# Fitting a nanobody to a mixed polar and hydrophobic surface on Tubby C 2

The site on Tubby C 2, a protein from Clostridia, posed a problem of mixed chemistry. Its strands and loops set arginine, lysine and glutamate beside leucine, isoleucine and aromatic rings, so a binder had to cover greasy patches without burying charges that lacked partners. The binder was a nanobody of 115 residues. All structures and binding changes described here were computed, not measured in the lab.

Target sequence: MRYYIKSKLFKIKEDFWVKNNRGEEVYFIDKEFFSFGLQFRVIENNNVLYRVREKLLKFMPSYEIYDSNDNIIGYVKKQITFFRDNILVESNYGNFEIEGDIWHYRYRINHNGRTVAYIDKELLSFTDNYYVDIDYENNPFIIALVVIIDNIIDKKNNN

Starting nanobody: QVQLQESGGGLVQAGGSLRLSCAVSGITSSIGSAYWYRQAPGKQRELVAIITSRGTTLYADSAKGRFTISRDNTKNTVYLQMDNLKPEDTAVYYCNADVGGDEYWGQGTQVTVSS

The two are predicted to dock like this:
């Protein structure tokens, strides 16, 4: 399933909709910024499916993912290598690995040795959309991961 | 002033067990989320386990099935029970906790697992 996310590179505090390929609004991303960092919720039909909380560490930023019952279910960490940037996700669903050129919105999400999502921003505009092709059973969780990565990119652009 | 003090580290044979404690002192409010991290020589500090104020837990893959994080709010203490220890668990273990909207770190305790 392909979803579209409107990137607002200069305004990262705004709530936004994730749309399908028919232009229908599917997931609402409700963002809030605190002294501890970003928090956002992934919402479908007024139901909170996931809540993400950033944990600001001076040596390593990370993200905690909570389910609809407010149980902690996932943790996102950056893995630094000399030849590429990797982001690892440890969760109750298993591990996910983010691989590719995240800084240009061209990357994939891998799970159990296969690609479950592909992200690309091939449009040449500062306010252009990027798309997410998801091949996985839990689309809203993948959307949460993509929004986390978007926040990582936005933090680099604000430095 | 808030202080976190880890204890219970030491030398242990592979397959053995240790229980780490993190005593939180100098507080006027309850402990929020609490964490164990570890850092092996030449490696980045990594998460081991999380316990929330509500008691829900999350474990890193390296710890799942072997380690248990717990808390005793009456003693303001956070624990890490480490079972079936392996040489790759050798590291300095750090306690981290949210108290009163602020984040605090302990000094660390050395765990060494011999083969």
């Amino acid at each position: 399933m392909r979803y579209y996310i409107k990137s607002k590179l200069f305004k990262i505090k705004e709530d936004f909709w994730v749309k399908n390929n028919r232009g229908e609004e599917v997931y609402f991303i409700d963002k809030e910024f605190f002294s501890f960092g970003l928090q956002f919720r992934v919402i479908e039909n007024n139901n909170v499916l996931y809540r993400v909380r950033e944990k600001l560490l001076k040596f390593m930023p990370s993200y905690e993912i909570y389910d609809s019952n407010d149980n902690i279910i996932g943790y996102v960490k950056k893995q630094i290598t000399f030849f590429r940037d990797n982001i690892l996700v440890e969760s109750n669903y298993g591990n996910f690995e983010i691989e590719g050129d995240i800084w240009h919105y061209r990357y994939r999400i891998n799970h159990n040795g296969r690609t479950v999502a592909y992200i690309d921003k091939e449009l040449l505009s500062f306010t252009d959309n990027y798309y997410v092709d998801i091949d996985y059973e839990n689309n809203p969780f993948i959307i949460a991961l993509v929004v986390i990565i978007d926040n990582i990119i936005d933090k680099k652009n604000n430095n | 002033q808030v202080q976190l003090q880890e204890s219970g580290g030491g030398l242990v044979q592979a397959g053995g067990s240790l229980r780490l404690s993190c005593a939180v002192s100098g507080i006027t409010s309850s402990i929020g989320s609490a964490y164990w991290y570890r850092q092996a020589p030449g490696k980045q500090r990594e998460l081991v386990a999380i316990i929330t104020s509500r008691g829900t837990t999350l474990y890193a893959d390296s710890a799942k099935g072997r380690f248990t994080i717990s808390r005793d709010n009456t003693k303001n203490t956070v624990y890490l029970q480490m079972d079936n220890l392996k040489p790759e668990d050798t590291a300095v273990y750090y306690c981290n906790a949210d108290v009163g909207g602020d984040e605090y770190w302990g000094q660390g305790t050395q765990v060494t697992v011999s083969s």

Residues are numbered sequentially along each chain, not by an antibody scheme.

## 1. L58M

The binder's Leu58, in CDR2, lay against the target's Ile72, Ile73, Gly74 and Tyr75, and the first variant replaced it with methionine. It would seem that L58M left predicted affinity lower than in the starting design. No reliable binding pose emerged. Methionine is hydrophobic too, but longer and more flexible, so shape may have mattered as much as greasiness.

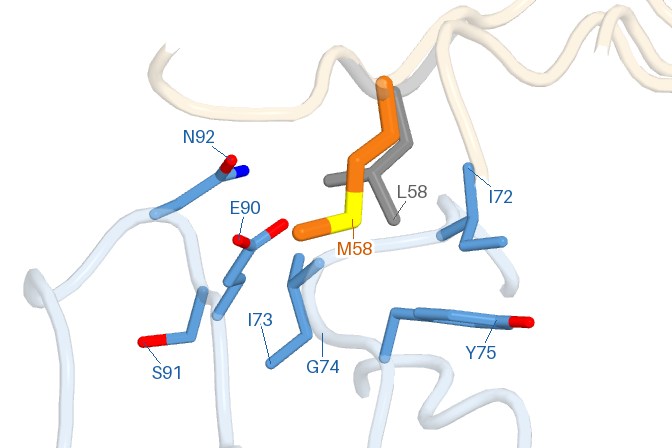
L58M, with the old side chain in gray, the new one in orange and target residues, including Ile72 to Tyr75, in blue. These views use one predicted model apiece and draw its polar contacts as dashes; the discussion ignores those that don't recur across predictions.

## 2. L58K

Again from the starting design, L58K put lysine where leucine had covered the target's Ile72 to Tyr75. In the modelled complex, this was an affinity-reducing change. The binder's placement was uncertain, but a charged amine would plausibly be costly to strip of water against this largely nonpolar stretch.

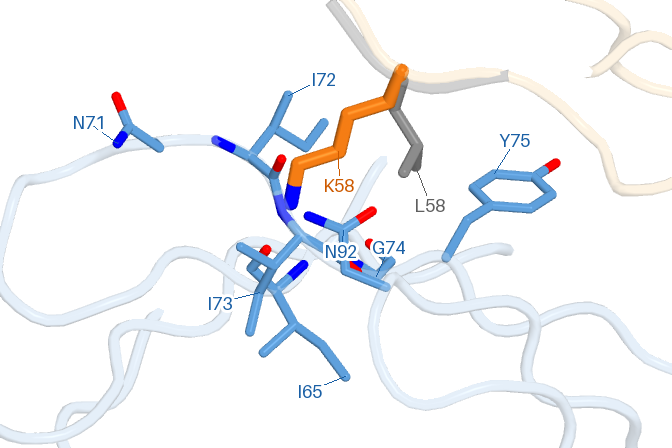
L58K laid onto the earlier design's pose, near target Asn71 to Tyr75.

## 3. I50V

Ile50, also in the binder's CDR2, touched the target's Glu64 and Ile72, and I50V shortened it by one carbon. The model suggested that this hindered recognition of the target relative to the starting design. There was no trustworthy pose to inspect. Since valine keeps isoleucine's branching, lost reach toward the target was the simplest inference.

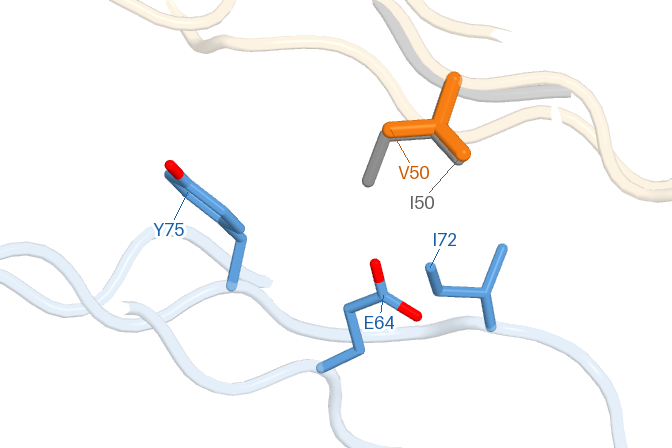
I50V laid onto the earlier design's pose, with target Glu64, Ile72 and Tyr75.

## 4. Y35V

In CDR1, the binder's Tyr35 rested against the target's Lys55 and Glu64 and hydrogen-bonded to the latter. When valine took its place, the computed verdict against the starting design was detrimental. The new contacts could not be assigned, though a short aliphatic side chain would presumably give up both the ring's packing and the hydrogen bond.

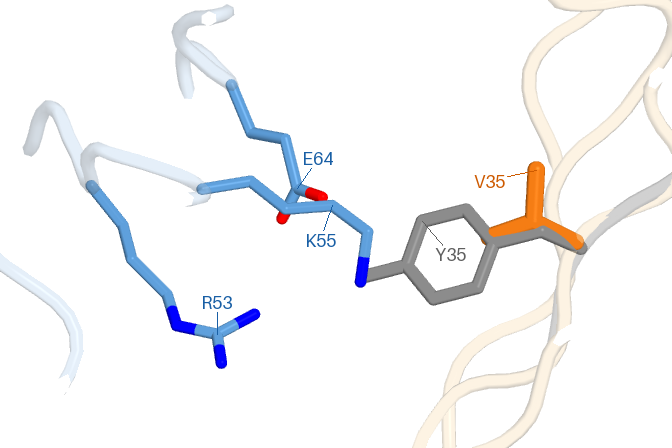
Y35V laid onto the earlier design's pose, with target Arg53, Lys55 and Glu64.

## 5. Y35D

Y35D replaced the same tyrosine with a carboxylate, beside the target's Lys55 and Glu64. Per the model, the swap probably lowered affinity, and the starting design stayed ahead. The pose was again unsettled. Aspartate might attract the lysine but repel the glutamate, and, like valine, it lacked the ring and hydroxyl that seemed to suit this spot.

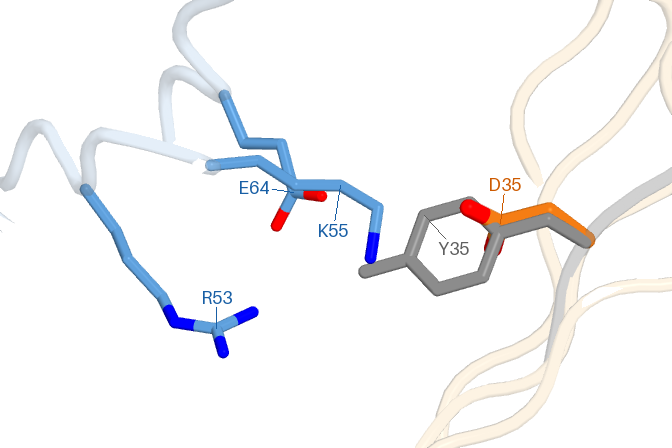
Y35D laid onto the earlier design's pose, with target Arg53, Lys55 and Glu64.

## 6. L58V

L58V shortened the binder's leucine that spanned the target's Ile72 to Tyr75. The prediction was that this probably left the nanobody binding less tightly than the starting design. No dependable arrangement was found. Valine branches closer to the backbone and may have been unable to cover the same surface.

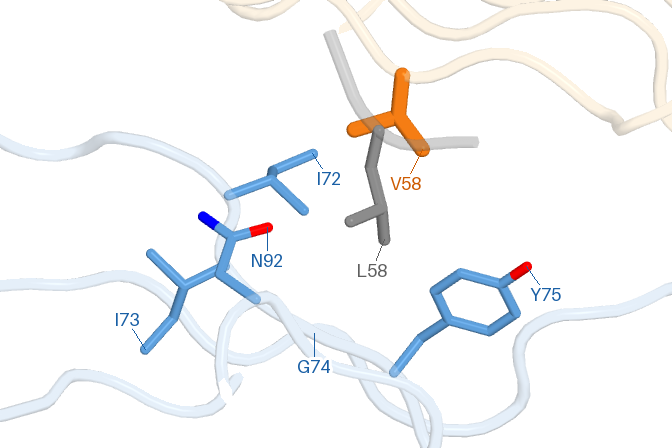
L58V, with target Ile72 to Tyr75 and Asn92.

## 7. E103D

The binder's Glu103, in CDR3, formed a salt bridge with the target's Lys55. E103D kept the charge on a side chain one methylene shorter. It would seem that the swap left predicted affinity far higher than at the start, and this variant became the best design so far.

Asp103 lost the salt bridge and only grazed the target's Lys55, Leu56 and Leu57. Elsewhere, the backbone of the binder's Asp61 gained a hydrogen bond to the target's Glu90. The shorter side chain may have let the nanobody settle differently, but these contacts did not readily explain so large a gain.

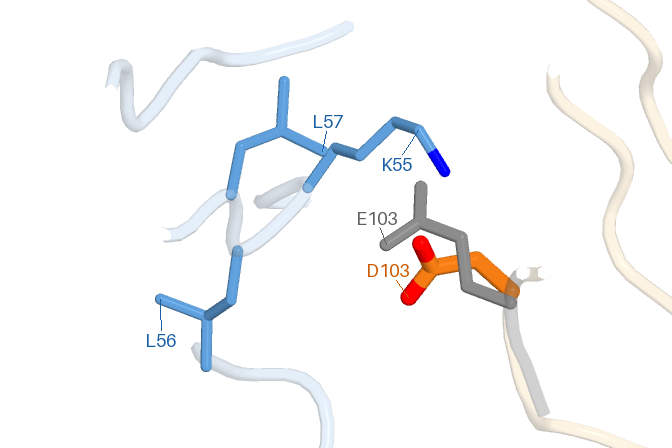
E103D, with target Lys55, Leu56 and Leu57.

## 8. G101K

With E103D carried forward, G101K put lysine at the binder's Gly101, a CDR3 residue with no consistent target contact. For the modelled complex, this was a strongly affinity-reducing change. The variant could not be placed with confidence, and the contacts offered no explanation. Glycine permits backbone angles that other residues resist, so a change in loop shape was one possibility in this background.

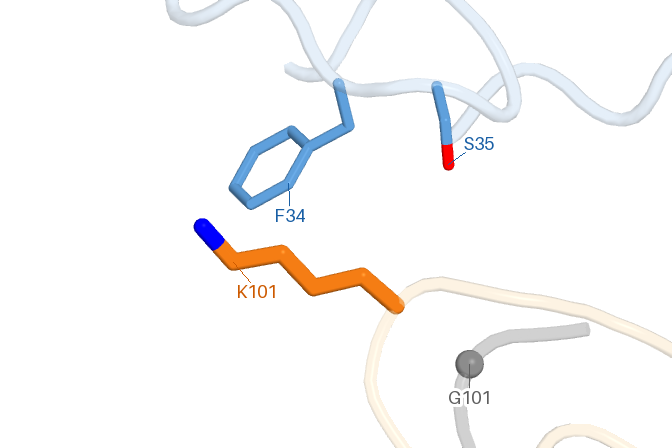
G101K, with target Phe34 and Ser35.

## 9. D98N

Asp98, in the binder's CDR3, made salt bridges with the target's Arg53 and Lys55. D98N exchanged its carboxylate for a neutral amide. The model suggested that this severely hindered recognition compared with the E103D design. No reliable pose resulted, but asparagine is so close to aspartate in size that the lost charge was the likely cause.

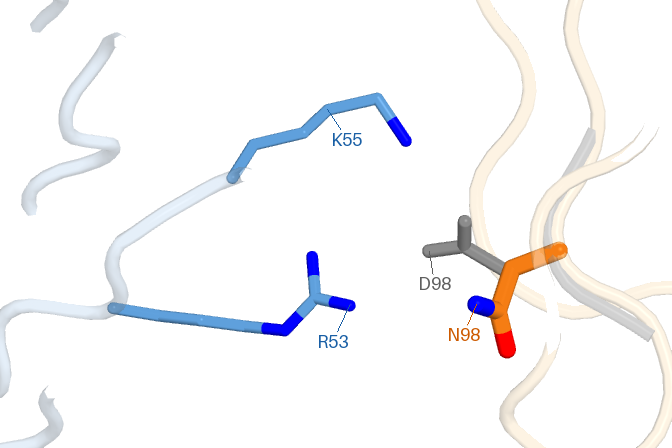
D98N laid onto the earlier design's pose, with target Arg53 and Lys55.

## 10. D98G

D98G removed altogether the binder side chain that paired with the target's Arg53 and Lys55. Against the E103D design, the computed verdict was highly detrimental, and the binding geometry was left in doubt. Glycine may also have loosened the loop, but both swaps at this position pointed to a need for negative charge opposite the basic patch.

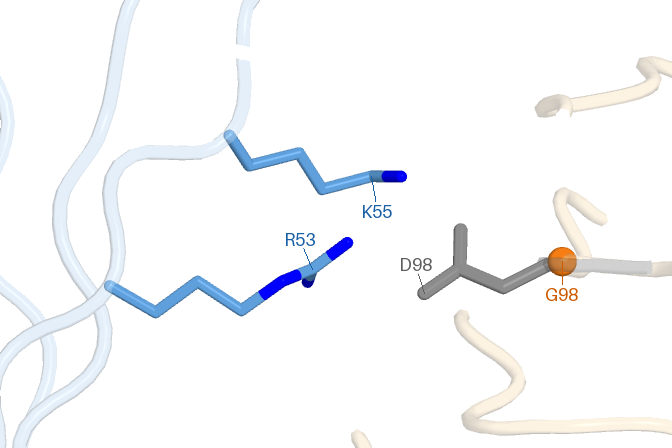
D98G laid onto the earlier design's pose, with target Arg53 and Lys55.

## 11. R54Y

The binder's Arg54, in CDR2, hydrogen-bonded to the backbone of the target's Asn69, and this variant made it tyrosine. Per the model, R54Y probably lowered affinity far below that of the E103D design. Tyrosine's contacts remained unclear. Its rigid ring may have failed to reach the backbone as arginine did, and losing a positive charge near the target's Asp70 could have contributed.

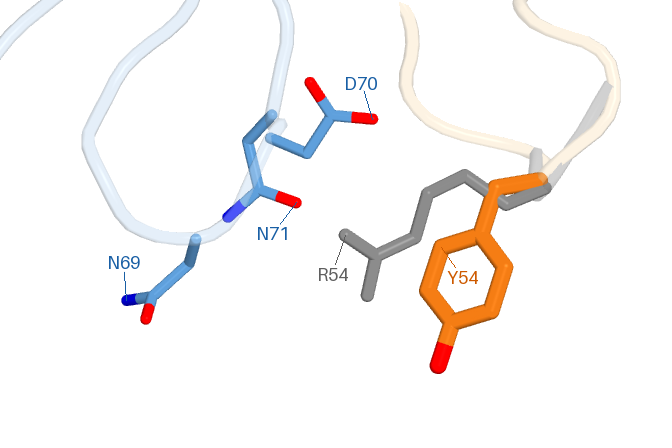
R54Y laid onto the earlier design's pose, with target Asn69, Asp70 and Asn71.

## 12. L58V

Valine again replaced the binder's Leu58 over the target's Ile72 to Tyr75, now in the presence of Asp103. By prediction, this probably left the nanobody binding much less tightly than the best design so far. Once more no convincing pose appeared. A loss in both backgrounds suggested a local packing defect that E103D could not offset.

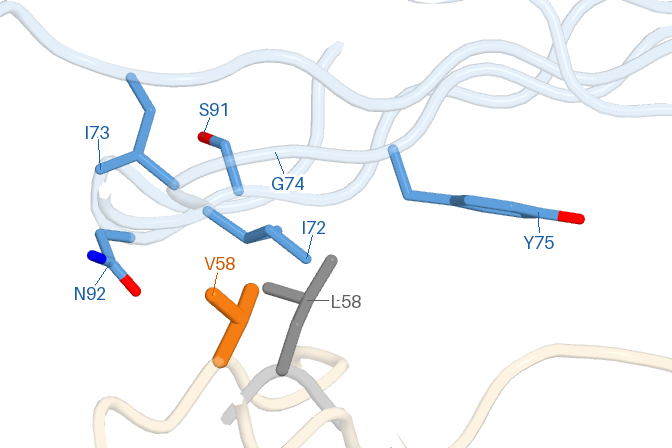
L58V, with target Ile72 to Tyr75, Ser91 and Asn92.

## 13. L58I

L58I exchanged that same binder leucine, lying along the target's Ile72 to Tyr75, for its isomer. It would seem that this left predicted affinity far lower than in the E103D design. Although the pose was uncertain, the comparison was informative: isoleucine matches leucine in volume and differs in where it branches. Together with the other swaps here, it implied that the surface favored leucine's particular shape.

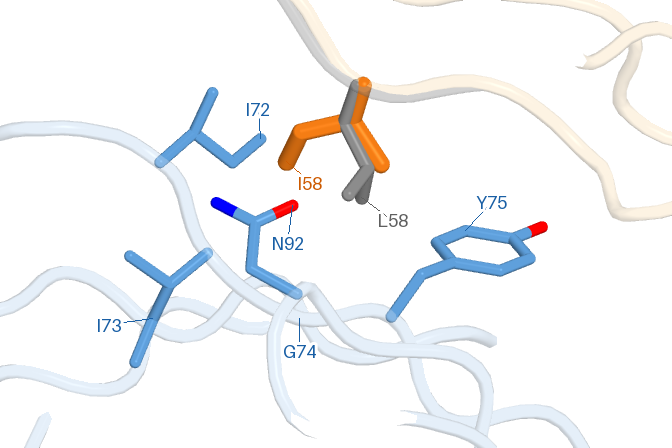
L58I laid onto the earlier design's pose, with target Ile72 to Tyr75 and Asn92.

## 14. T56S

Thr56, in the binder's CDR2, sat against the target's Asn71. T56S removed its methyl group and kept the hydroxyl. In the modelled complex, this was a strongly affinity-enhancing change, and the variant carrying both E103D and T56S became the best design so far.

Ser56 still touched the target's Asn71 and added a hydrogen bond to the backbone of its Ile72. Without the methyl, the hydroxyl was probably freer to turn toward the main chain of this target loop.

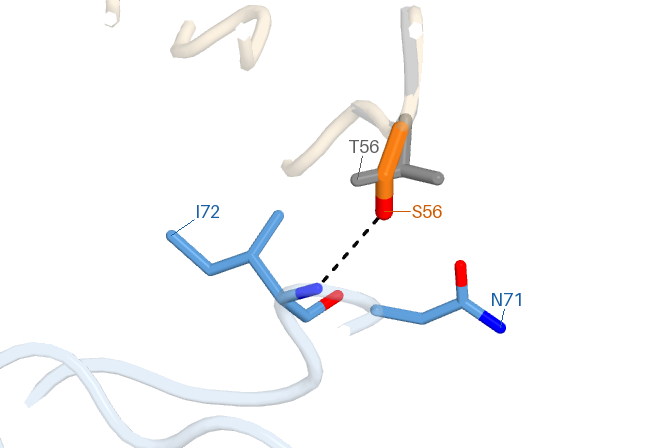
T56S, with target Asn71 and Ile72.

## 15. S53P

On the design carrying E103D and T56S, proline replaced the binder's Ser53, a CDR2 residue with no persistent hold on the target. The model suggested that S53P did not appreciably affect recognition, and it was not kept.

Pro53 made no lasting contact either. The binder's Gln44 gained a hydrogen bond to the backbone of the target's Ile80, while the binder's Asp61 stopped packing against the target's Glu90. The loop apparently tolerated proline, and those distant changes may have been minor or cancelled out.

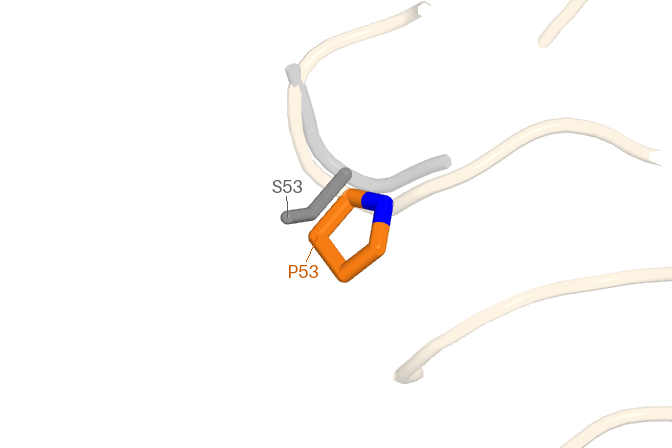
S53P, with no target residue close enough to be drawn.

## 16. G101K

Lysine was tried again at the binder's Gly101, which still had no regular target contact, this time alongside both Asp103 and Ser56. The computed verdict was inconsequential, and the best design so far kept its glycine.

Lys101 leaned on the target's Phe36, and the binder's Asp103 gained packing against the target's Lys55, without a clear predicted benefit. The same swap had been very costly before T56S, so a better-anchored CDR2 may have made the complex more tolerant of a change in CDR3.

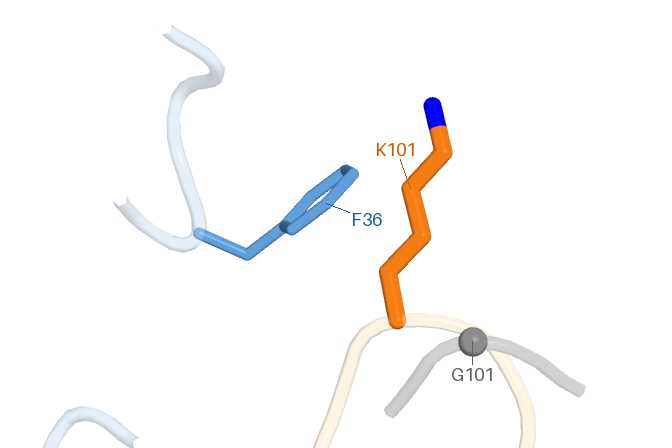
G101K, with target Phe36.

## The resulting design and what the target favors

The best design overall carried E103D and T56S. It was predicted to bind far better than the starting nanobody, with a confidently modelled interface.

Final sequence: QVQLQESGGGLVQAGGSLRLSCAVSGITSSIGSAYWYRQAPGKQRELVAIITSRGSTLYADSAKGRFTISRDNTKNTVYLQMDNLKPEDTAVYYCNADVGGDDYWGQGTQVTVSS

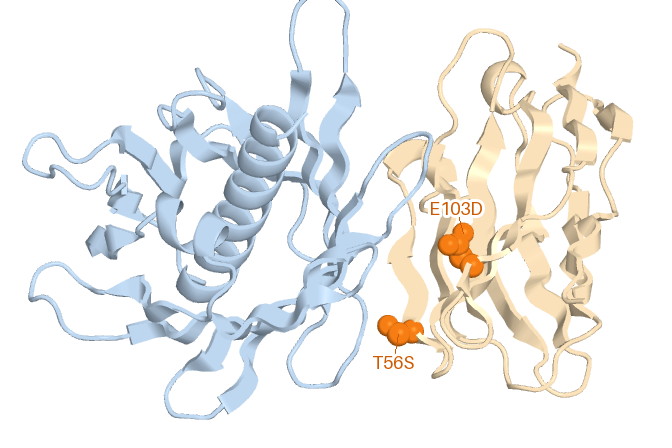
The whole final complex, with the target in pale blue, the binder in pale orange and the changed side chains, Ser56 and Asp103, as orange spheres.

Along the target's Asn71 to Tyr75, the predictions favored a closely fitted CDR2: leucine at binder position 58, isoleucine at 50 and a small hydroxyl at 56, where serine reached the target backbone. Nearby, arginine was preferred to tyrosine at binder position 54. On the charged strands, they favored the binder's Tyr35 against the target's Lys55 and Glu64, and a carboxylate at binder position 98, which in the final design paired with the target's Arg53 alone. At binder position 103, aspartate was preferred even though it gave up a salt bridge.

Other binder contacts were never varied, so their importance was untested. The framework's Tyr37, Arg45 and Trp105 covered the target's Leu57 and Phe59, and its Leu47 met the target's Tyr75. The binder's Thr52 touched the target's Ile72, and the binder's Asn96 hydrogen-bonded to the target's Lys55. The binder's Asp61 bonded to the target's Asn95 and Glu90, despite sharing the latter's charge.

The predictions argued against neutralizing the binder's Asp98, replacing Tyr35 with a small residue, trimming Ile50, or assuming that another hydrophobic side chain could stand in for Leu58. What they favored was exact nonpolar fit beside well-placed hydrogen bonds, with an acid facing the target's basic patch.